Side-chain replacements in an antibody Fv against a BolA family regulator

The target is a BolA family transcriptional regulator from the bacterial candidate phyla.

Target sequence, whose residues are named without a prefix: MNADTFLRDLLTQLEPNATVVGIEEREGAYRVSVTGTIGVVADCELPRDEVEAAEHGGEAHRRVASALKRCADDVVAPVGDGRA

Starting Fv, with heavy (H:) and light (L:) chains each numbered sequentially: VH: QVQLQESGPGLVKPSETLSLTCTVSGGSISSDIYFWGWIRQPPGKGLEWIGSIANVEITYYNPSLKSRVTISVDTSKNQFSLKMNSMTAADTAVYYCARATPLPIVYLRGRYLLGFTYWGQGTLVTVSS VL: QSALTQPPSVSGAPGQRVAISCTGSSANIGSGNYVHWYQQLPRTAPKLLIYGNNNRPSGVPDRFSGSQSGTSASLVITGLQPEDEADYFCQSIGSNKNPQVFGTGTKVTVL

A model of the two together, with the target as the first chain:
């Protein structure tokens, strides 16, 4: 499984209302661009070695999932009473 | 400098399918971070977003039109297209293609708003028997 | 999909201030959706004028400003000039059902 497929599948599991619209690899990192329901794009940068290790589970997987979840949360609609 | 140009028929018969193409120059349709959209404007009226396509294949449609709209990309021609089925007189409008660009929010790094920064000239499509 | 409500027209003399309202609901502008503004000169495509409530793209004069409060947004033009005569549209960003909802449009007339 390549990093592109792994990251897209993981994001979908973490937040079904968010979508990966681009993955760029540069300088030893992946920049994942995520969009959702509010017309916002969020970038998150993930070290390449962290992503590769995360494909095999463990702490790397938890760290990558946490970073993607933060990106995804920023692009989905906020909770309804105006609190962020 | 990115430029967009609509092409297609100016006249469509009722119940038939509209097919429009937007040709992009000065930039690549395959660029990940841009959204390529279709917006229409009935004569003398306001704007209606039809739909957008990102990353060549990820589509977003106006829910009121979704059942009869398809947007697609032809990367070899650097073009994206609109097909709209079951046209009626109410669909008579100027049709624009446009690019939505991620725009930075001053207070939020790594966060962007999508806004239509480049537009084609527009093409009038009339639905008439 | 309900359009955002704008006054059909506003007018002012050169040098004056005009304001254009864009009224939505608690489901869009009131829930923290962002508002963009477009200027459309006669027989031309729209041009992005203000984005994210109050940000000016490069090349837009500082006499144009935007704001948002509650369920409404406002575009203000100070020092009104003849070339500002155009149609102005707001756009709400953020709804799942129609994330790109436009307002009904306002014609600005310079007297």
């Amino acid at each position: 499984m390549n990093a592109d497929t792994f990251l897209r599948d993981l994001l979908t599991q973490l937040e079904p209302n968010a979508t990966v619209v681009g993955i760029e690899e540069r300088e030893g990192a992946y920049r994942v661009s995520v969009t959702g329901t509010i017309g916002v794009v969020a970038d998150c940068e993930l070290p390449r070695d962290e992503v590769e290790a995360a494909e095999h589970g463990g702490e790397a997987h938890r760290r990558v999932a946490s970073a993607l979840k933060r990106c995804a949360d920023d692009v989905v609609a906020p909770v309804g009473d105006g609190r962020a | 400098q990115v430029q967009l140009q609509e092409s297609g028929p100016g006249l469509v018969k009722p119940s038939e399918t509209l097919s429009l193409t937007c040709t992009v120059s000065g930039g690549s349709i395959s660029s990940d971070i841009y959204f390529w959209g279709w917006i229409r404007q009935p004569p003398g009226k306001g704007l209606e977003w039809i739909g957008s396509i990102a990353n060549v294949e990820i589509t977003y449609y106006n829910p009121s039109l979704k059942s009869r709209v398809t947007i697609s990309v032809d990367t070899s021609k650097n073009q994206f297209s609109l097909k709209m089925n079951s046209m009626t007189a109410a669909d008579t409008a100027v049709y624009y293609c446009a690019r939505a660009t991620p725009l930075p929010i001053v207070y939020l790094r790594g966060r962007y708003l999508l806004g239509f920064t480049y537009w084609g000239q527009g093409t009038l499509v009339t639905v008439s028997s | 999909q309900s359009a955002l409500t704008q006054p059909p027209s506003v007018s002012g003399a050169p040098g004056q201030r005009v304001a254009i309202s864009c009224t939505g609901s608690s489901a869009n502008i009131g829930s923290g959706n962002y508002v963009h503004w477009y200027q459309q000169l006669p027989r031309t495509a729209p041009k992005l004028l203000i984005y994210g409530n109050n940000n000016r793209p490069s090349g837009v004069p500082d006499r144009f400003s935007g704001s948002q409060s509650g369920t409404s947004a406002s575009l203000v033009i100070t020092g009104l000039q003849p070339e500002d005569e155009a149609d102005y549209f707001c756009q709400s960003i953020g709804s799942n059902k129609n994330p790109q909802v436009f307002g009904t449009g306002t014609k600005v007339t310079v007297l």

Every structure and binding outcome here comes from computation, and none from experiment.

Round 1 puts arginine in place of H:Pro102, a CDR-H3 residue with no lasting target contact, and valine in place of L:Ile93, which rests on Gly39 from CDR-L3. The variant shows better predicted binding and becomes the incumbent, the design on which further replacements are made. H:Arg102 forms a salt bridge with Asp43 and a hydrogen bond to Ser33, despite the nearby positive charge of Arg31. L:Val93 keeps the Gly39 contact. The new polar bonds are a plausible cause, but this round cannot separate the two replacements.

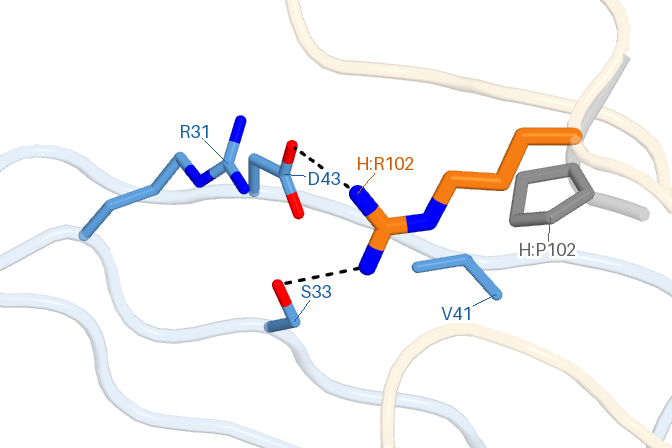
Arginine in place of H:Pro102 near Arg31, Ser33 and Asp43, with the old side chain gray, the new one orange and target residues blue. In every panel, a dashed line is a polar contact in that particular model; the text follows the consensus of the predictions, so the two can differ.

Round 2 tries threonine in place of H:Arg111, which lies against Ala42, hydrogen-bonds to the Asp43 backbone and makes a salt bridge with Asp74. The replacement is predicted to strengthen binding and is carried forward. Threonine sits against Asp74 and hydrogen-bonds to it, while H:Ile33, H:Ala54 and H:Asn55 gain contacts with Val21. A short polar side chain may let the Fv settle more snugly, outweighing the lost salt bridge.

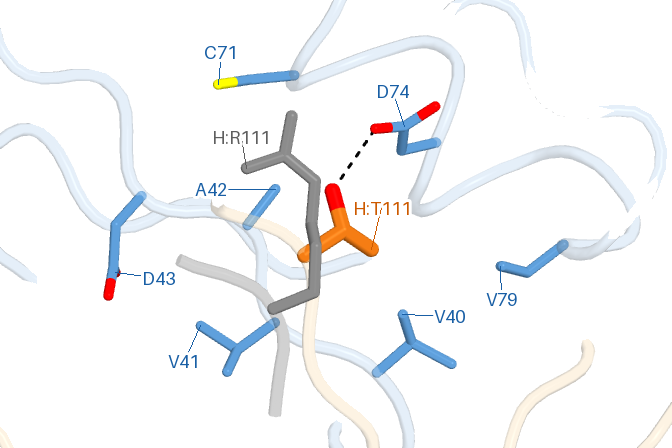
Threonine in place of H:Arg111, with Ala42, Asp43 and Asp74.

Round 3 tests leucine in place of H:Thr111, the new partner of Asp74. The prediction is a step back from the incumbent, so threonine stays. Leucine lies against Val40 and Ala42 but cannot hydrogen-bond to Asp74, and its nonpolar contacts apparently do not make up the difference.

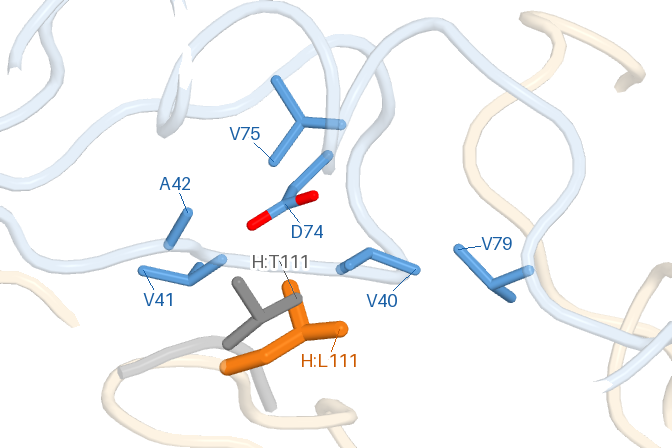
Leucine in place of H:Thr111, with Val40, Ala42 and Asp74.

Round 4 places phenylalanine in place of H:Tyr60, which touches Thr37 and Ile38 from CDR-H2. Predicted affinity is essentially unaltered, and the incumbent stands. The ring now meets Val21, Thr35 and Ile38, suggesting that the tyrosine hydroxyl is dispensable here.

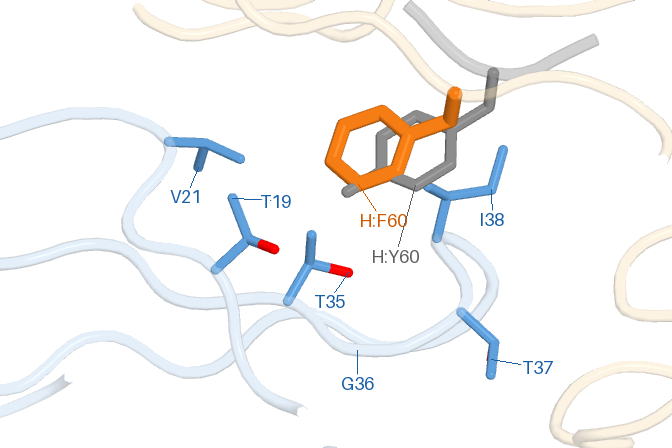
Phenylalanine in place of H:Tyr60, with Val21, Thr35, Thr37 and Ile38.

Round 5 tries histidine in place of H:Arg102, which bonds to Ser33 and Asp43 and leans on Val41. This sequence is predicted to bind far more loosely and is dropped. Histidine only grazes Val41, and both polar bonds vanish. Shorter and mostly uncharged, it probably cannot stand in for arginine at Asp43, which supports a role for arginine in round 1.

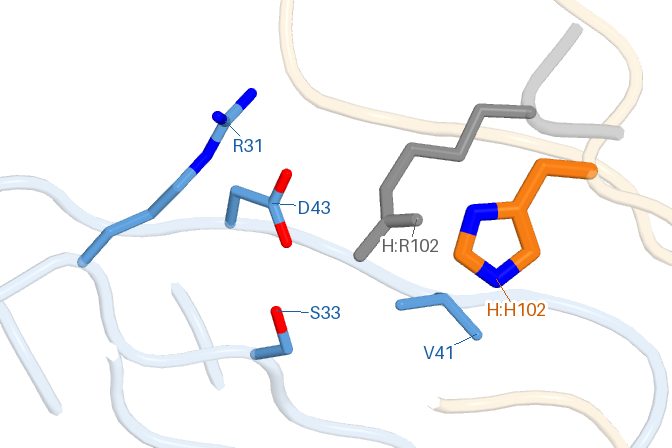
Histidine in place of H:Arg102, with Ser33, Val41 and Asp43.

Round 6 combines leucine in place of H:Phe35, a CDR-H1 residue spanning Val21, Ile38 and Val41, with arginine in place of H:Leu108, which touches Val79 from CDR-H3. The variant shows much poorer predicted binding and is discarded. H:Arg108 gains a salt bridge with Asp74, but H:Leu35 reaches only Ile38, and the Fv shifts on the target. Lost hydrophobic coverage may be the cost, though either replacement could be responsible.

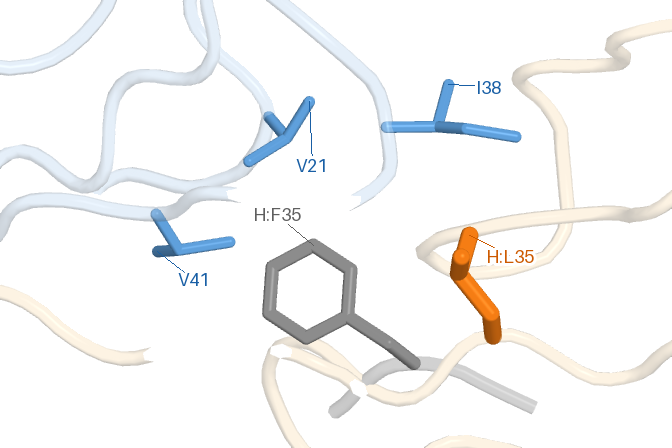
Leucine in place of H:Phe35, with Val21, Ile38 and Val41.

Round 7 puts arginine in place of L:Ser31, which brushes Pro78 from CDR-L1. The calculation leaves binding about the same, and serine is retained. Arginine makes the same marginal contact, so its charge seems to find no partner.

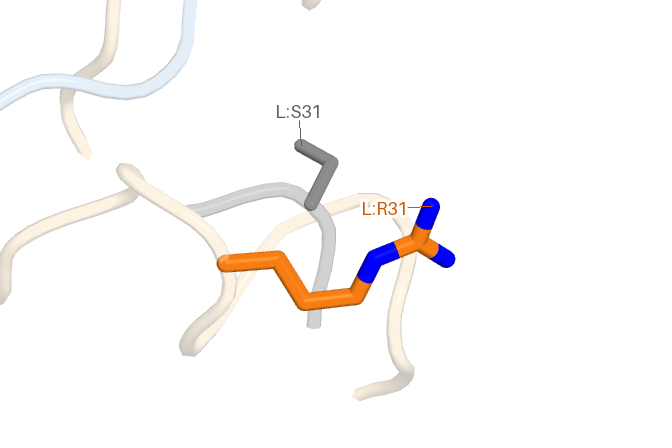
Arginine in place of L:Ser31, with the old binder overlaid on the new pose and no target residue near enough to draw.

Round 8 tests tyrosine in place of H:Asp32, whose negative charge in CDR-H1 sits close to that of Glu24. The model finds no real change from the incumbent, which stays. Tyrosine removes the repulsion, lies over Gly22, Glu24 and Ser33, and hydrogen-bonds to Glu24. However, neighboring H:Ile33 loses Val21, Gly22 and Glu24, so the gains and losses may cancel.

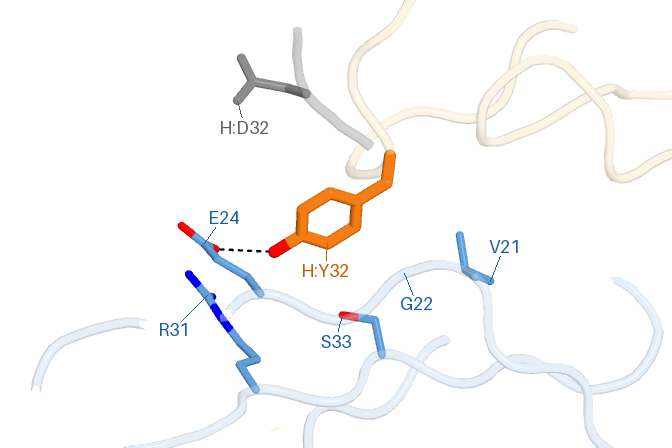
Tyrosine in place of H:Asp32, with the old binder overlaid on the new pose, near Gly22, Glu24 and Ser33.

Round 9 tries glycine in place of the same H:Asp32 beside Glu24. Predicted affinity improves, and this design becomes the incumbent. Glycine scarcely reaches Glu24. H:Ile33 gives up only Val21, and H:Tyr60 gains a hydrogen bond to Thr35. The likely benefit is relief of the repulsion without added bulk to crowd H:Ile33.

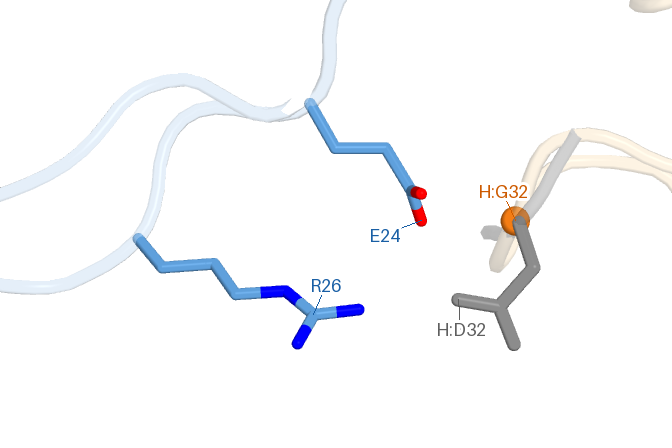
Glycine in place of H:Asp32, with Glu24 and Arg26.

Round 10 pairs phenylalanine in place of H:Asn55 with serine in place of H:Tyr112. The asparagine, in CDR-H2, touches Val21 and hydrogen-bonds to its backbone. The tyrosine, in CDR-H3, lies against Val41 and pairs with it backbone to backbone. The sequence is expected to bind far less tightly and is set aside. H:Phe55 keeps the packing without the hydrogen bond, while H:Ser112 keeps the hydrogen bond without the packing. Either loss could matter.

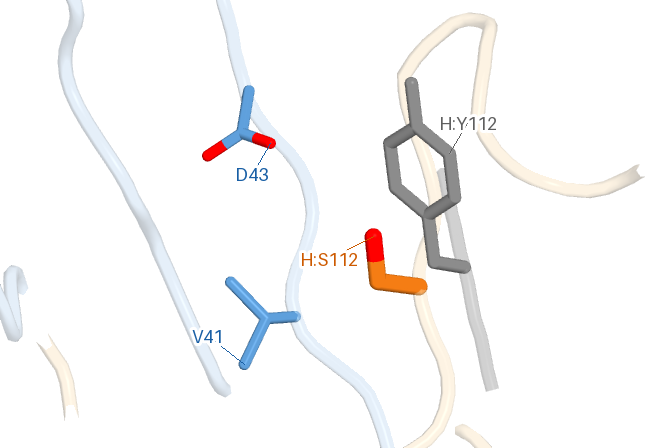
Serine in place of H:Tyr112, with Val41 and Asp43.

Round 11 puts arginine in place of H:Gly32, which has only a faint contact with Glu24. The variant shows much poorer modelled binding, so glycine stays. Arginine forms no salt bridge, merely skimming Val21, Ile23 and Glu24, while H:Ile33 loses Gly22, Glu24 and Ser33. Like tyrosine, it seems to displace its neighbor, but without supplying good contacts of its own.

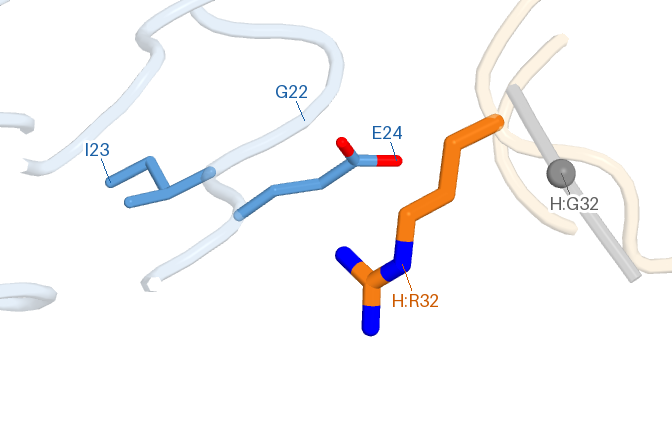
Arginine in place of H:Gly32, with the old binder overlaid on the new pose, near Gly22, Ile23 and Glu24.

Round 12 tests tyrosine in place of H:Ile33 itself, which covers Gly22, Ile23, Glu24 and Ser33. The replacement is predicted to weaken binding and is not kept. The ring touches Arg31 instead, and the hydrogen bonds from H:Asn55 to Val21 and from H:Tyr60 to Thr35 disappear. This strand surface probably suits a compact aliphatic side chain better than a long aromatic one.

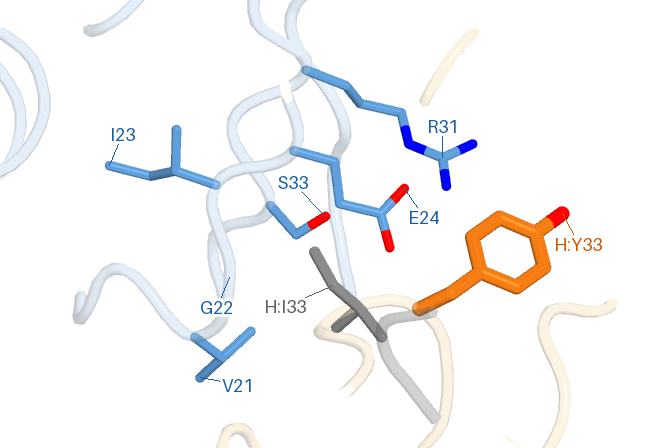
Tyrosine in place of H:Ile33, with Gly22, Ile23, Glu24, Arg31 and Ser33.

Round 13 combines aspartate in place of H:Tyr107, which grazes Arg83 from CDR-H3, with serine in place of L:Tyr34, which rests on Val79 from CDR-L1. The prediction is a large regression, and the incumbent holds. Neither new residue keeps a stable target contact, so the aspartate does not pair with Arg83. The rings may help hold this target loop, but their separate contributions are unknown.

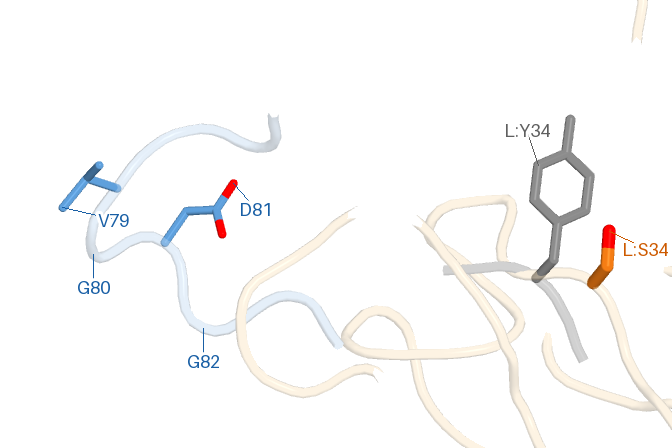
Serine in place of L:Tyr34, with Val79 and Gly80.

Round 14 tries tryptophan in place of H:Tyr60, which now hydrogen-bonds to Thr35 and touches Ile38. Computed affinity stays about level, and tyrosine is retained. Tryptophan lies against both residues without that hydrogen bond. Together with round 4, this suggests that any of these three aromatic rings serves beside Ile38.

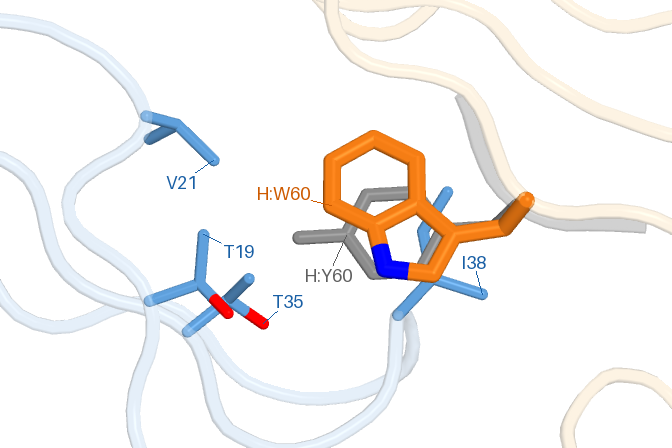
Tryptophan in place of H:Tyr60, with Thr35 and Ile38.

Round 15 again puts aspartate in place of H:Tyr107 near Arg83, now with histidine in place of H:Leu113, which lightly touches Gly39 and Val40. The sequence is predicted to bind much more loosely and is dropped. Histidine settles against Val40 and aspartate only brushes Val79, while the Fv shifts and H:Ile33 loses most of its contacts. The aspartate is a suspect shared with round 13, but it is never tested alone.

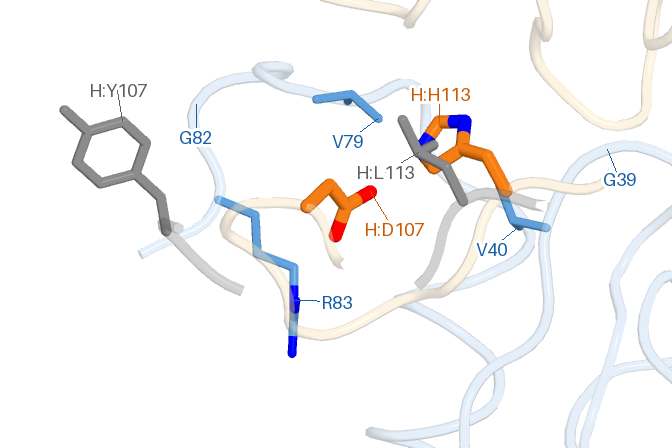
Histidine in place of H:Leu113 and aspartate in place of H:Tyr107, with Gly39, Val40, Val79 and Arg83.

Round 16 tests methionine in place of L:Gly94, whose backbone hydrogen-bonds to Thr37 from CDR-L3. The variant shows essentially unchanged predicted binding and is not adopted. Methionine gains a contact with Val40 and loses the hydrogen bond, apparently an even trade.

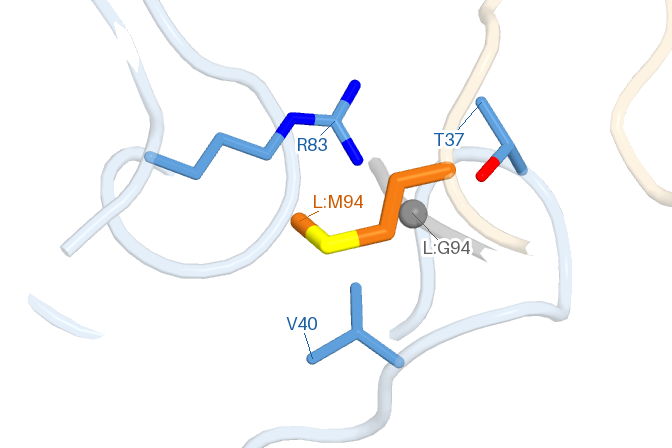
Methionine in place of L:Gly94, with Thr37 and Val40.

Round 17 puts threonine in place of H:Tyr112, the partner of Val41. This is predicted to weaken binding greatly, so tyrosine stays. As with serine in round 10, the backbone hydrogen bond survives while the packing against Val41 goes, and H:Ile33 loses Glu24 and Ser33. Because this replacement comes alone, it suggests that backbone pairing needs the support of a large side chain here.

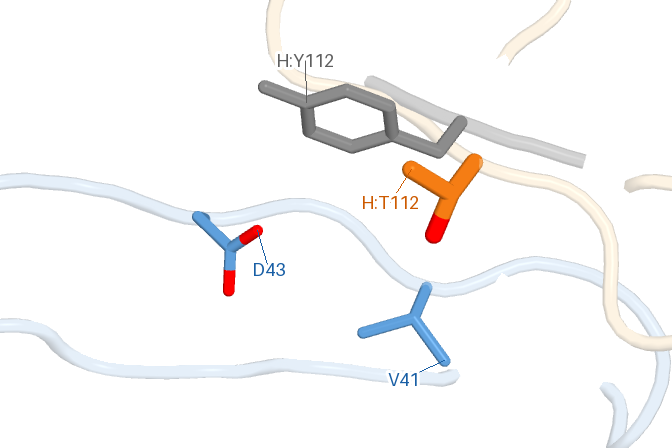
Threonine in place of H:Tyr112, with Val41 and Asp43.

Round 18 tries valine in place of H:Gly110, which pairs with the Asp43 backbone from CDR-H3. The model ranks the variant far below the incumbent, and glycine is kept. The backbone bond persists, and the small contact changes elsewhere do not explain so large a drop. The loop may need a conformation that glycine adopts more easily than branched valine.

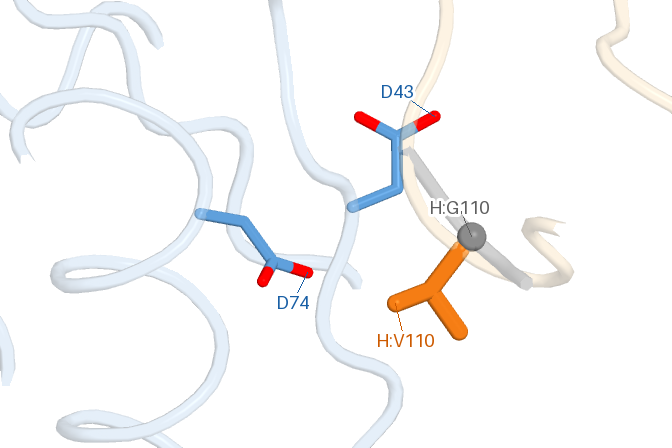
Valine in place of H:Gly110, with Asp43 and Asp74.

The best design overall is the incumbent from round 9, carrying H:Gly32, H:Arg102, H:Thr111 and L:Val93. Its interface is modelled with confidence, and it is predicted to bind far better than the starting Fv.

Final sequence: VH: QVQLQESGPGLVKPSETLSLTCTVSGGSISSGIYFWGWIRQPPGKGLEWIGSIANVEITYYNPSLKSRVTISVDTSKNQFSLKMNSMTAADTAVYYCARATRLPIVYLRGTYLLGFTYWGQGTLVTVSS VL: QSALTQPPSVSGAPGQRVAISCTGSSANIGSGNYVHWYQQLPRTAPKLLIYGNNNRPSGVPDRFSGSQSGTSASLVITGLQPEDEADYFCQSVGSNKNPQVFGTGTKVTVL

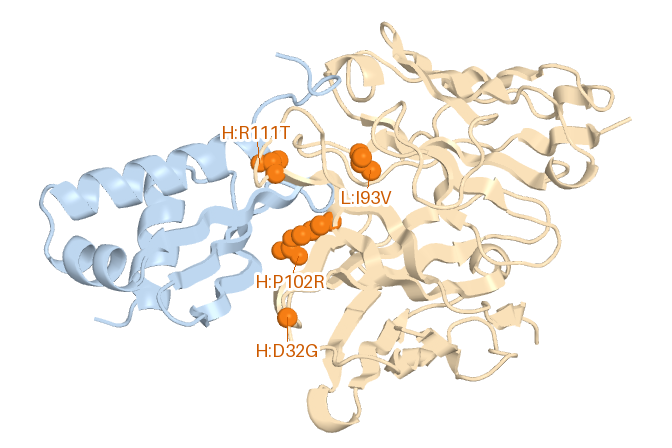
The final complex, with the target pale blue, the binder pale orange and side chains that differ from the start as orange spheres.

The predictions favor a CDR-H3 that pairs backbone to backbone with the target, through H:Gly110 at Asp43, H:Tyr112 at Val41 and H:Leu114 at Gly39. Around that pairing they favor glycine at H:110, a large ring at H:112, arginine at H:102 to reach Asp43 and Ser33, and a short hydrogen-bonding side chain at H:111 for Asp74.

On the neighboring surface, they favor compact, hydrophobic H:Ile33 over Gly22 to Glu24, with glycine at H:32 to leave it room, and they tolerate different aromatic rings at H:60. H:Phe35 across Val21, Ile38 and Val41, H:Asn55 at Val21 and L:Tyr34 at Val79 also look worth keeping, though each is changed only as part of a pair.

The predictions argue against an acid facing Glu24, bulk that displaces H:Ile33, and shrinking the side chains that cover Val41. They also discourage adding a charge simply because an opposite one lies nearby, since the side chain must reach its partner without disturbing the surrounding contacts.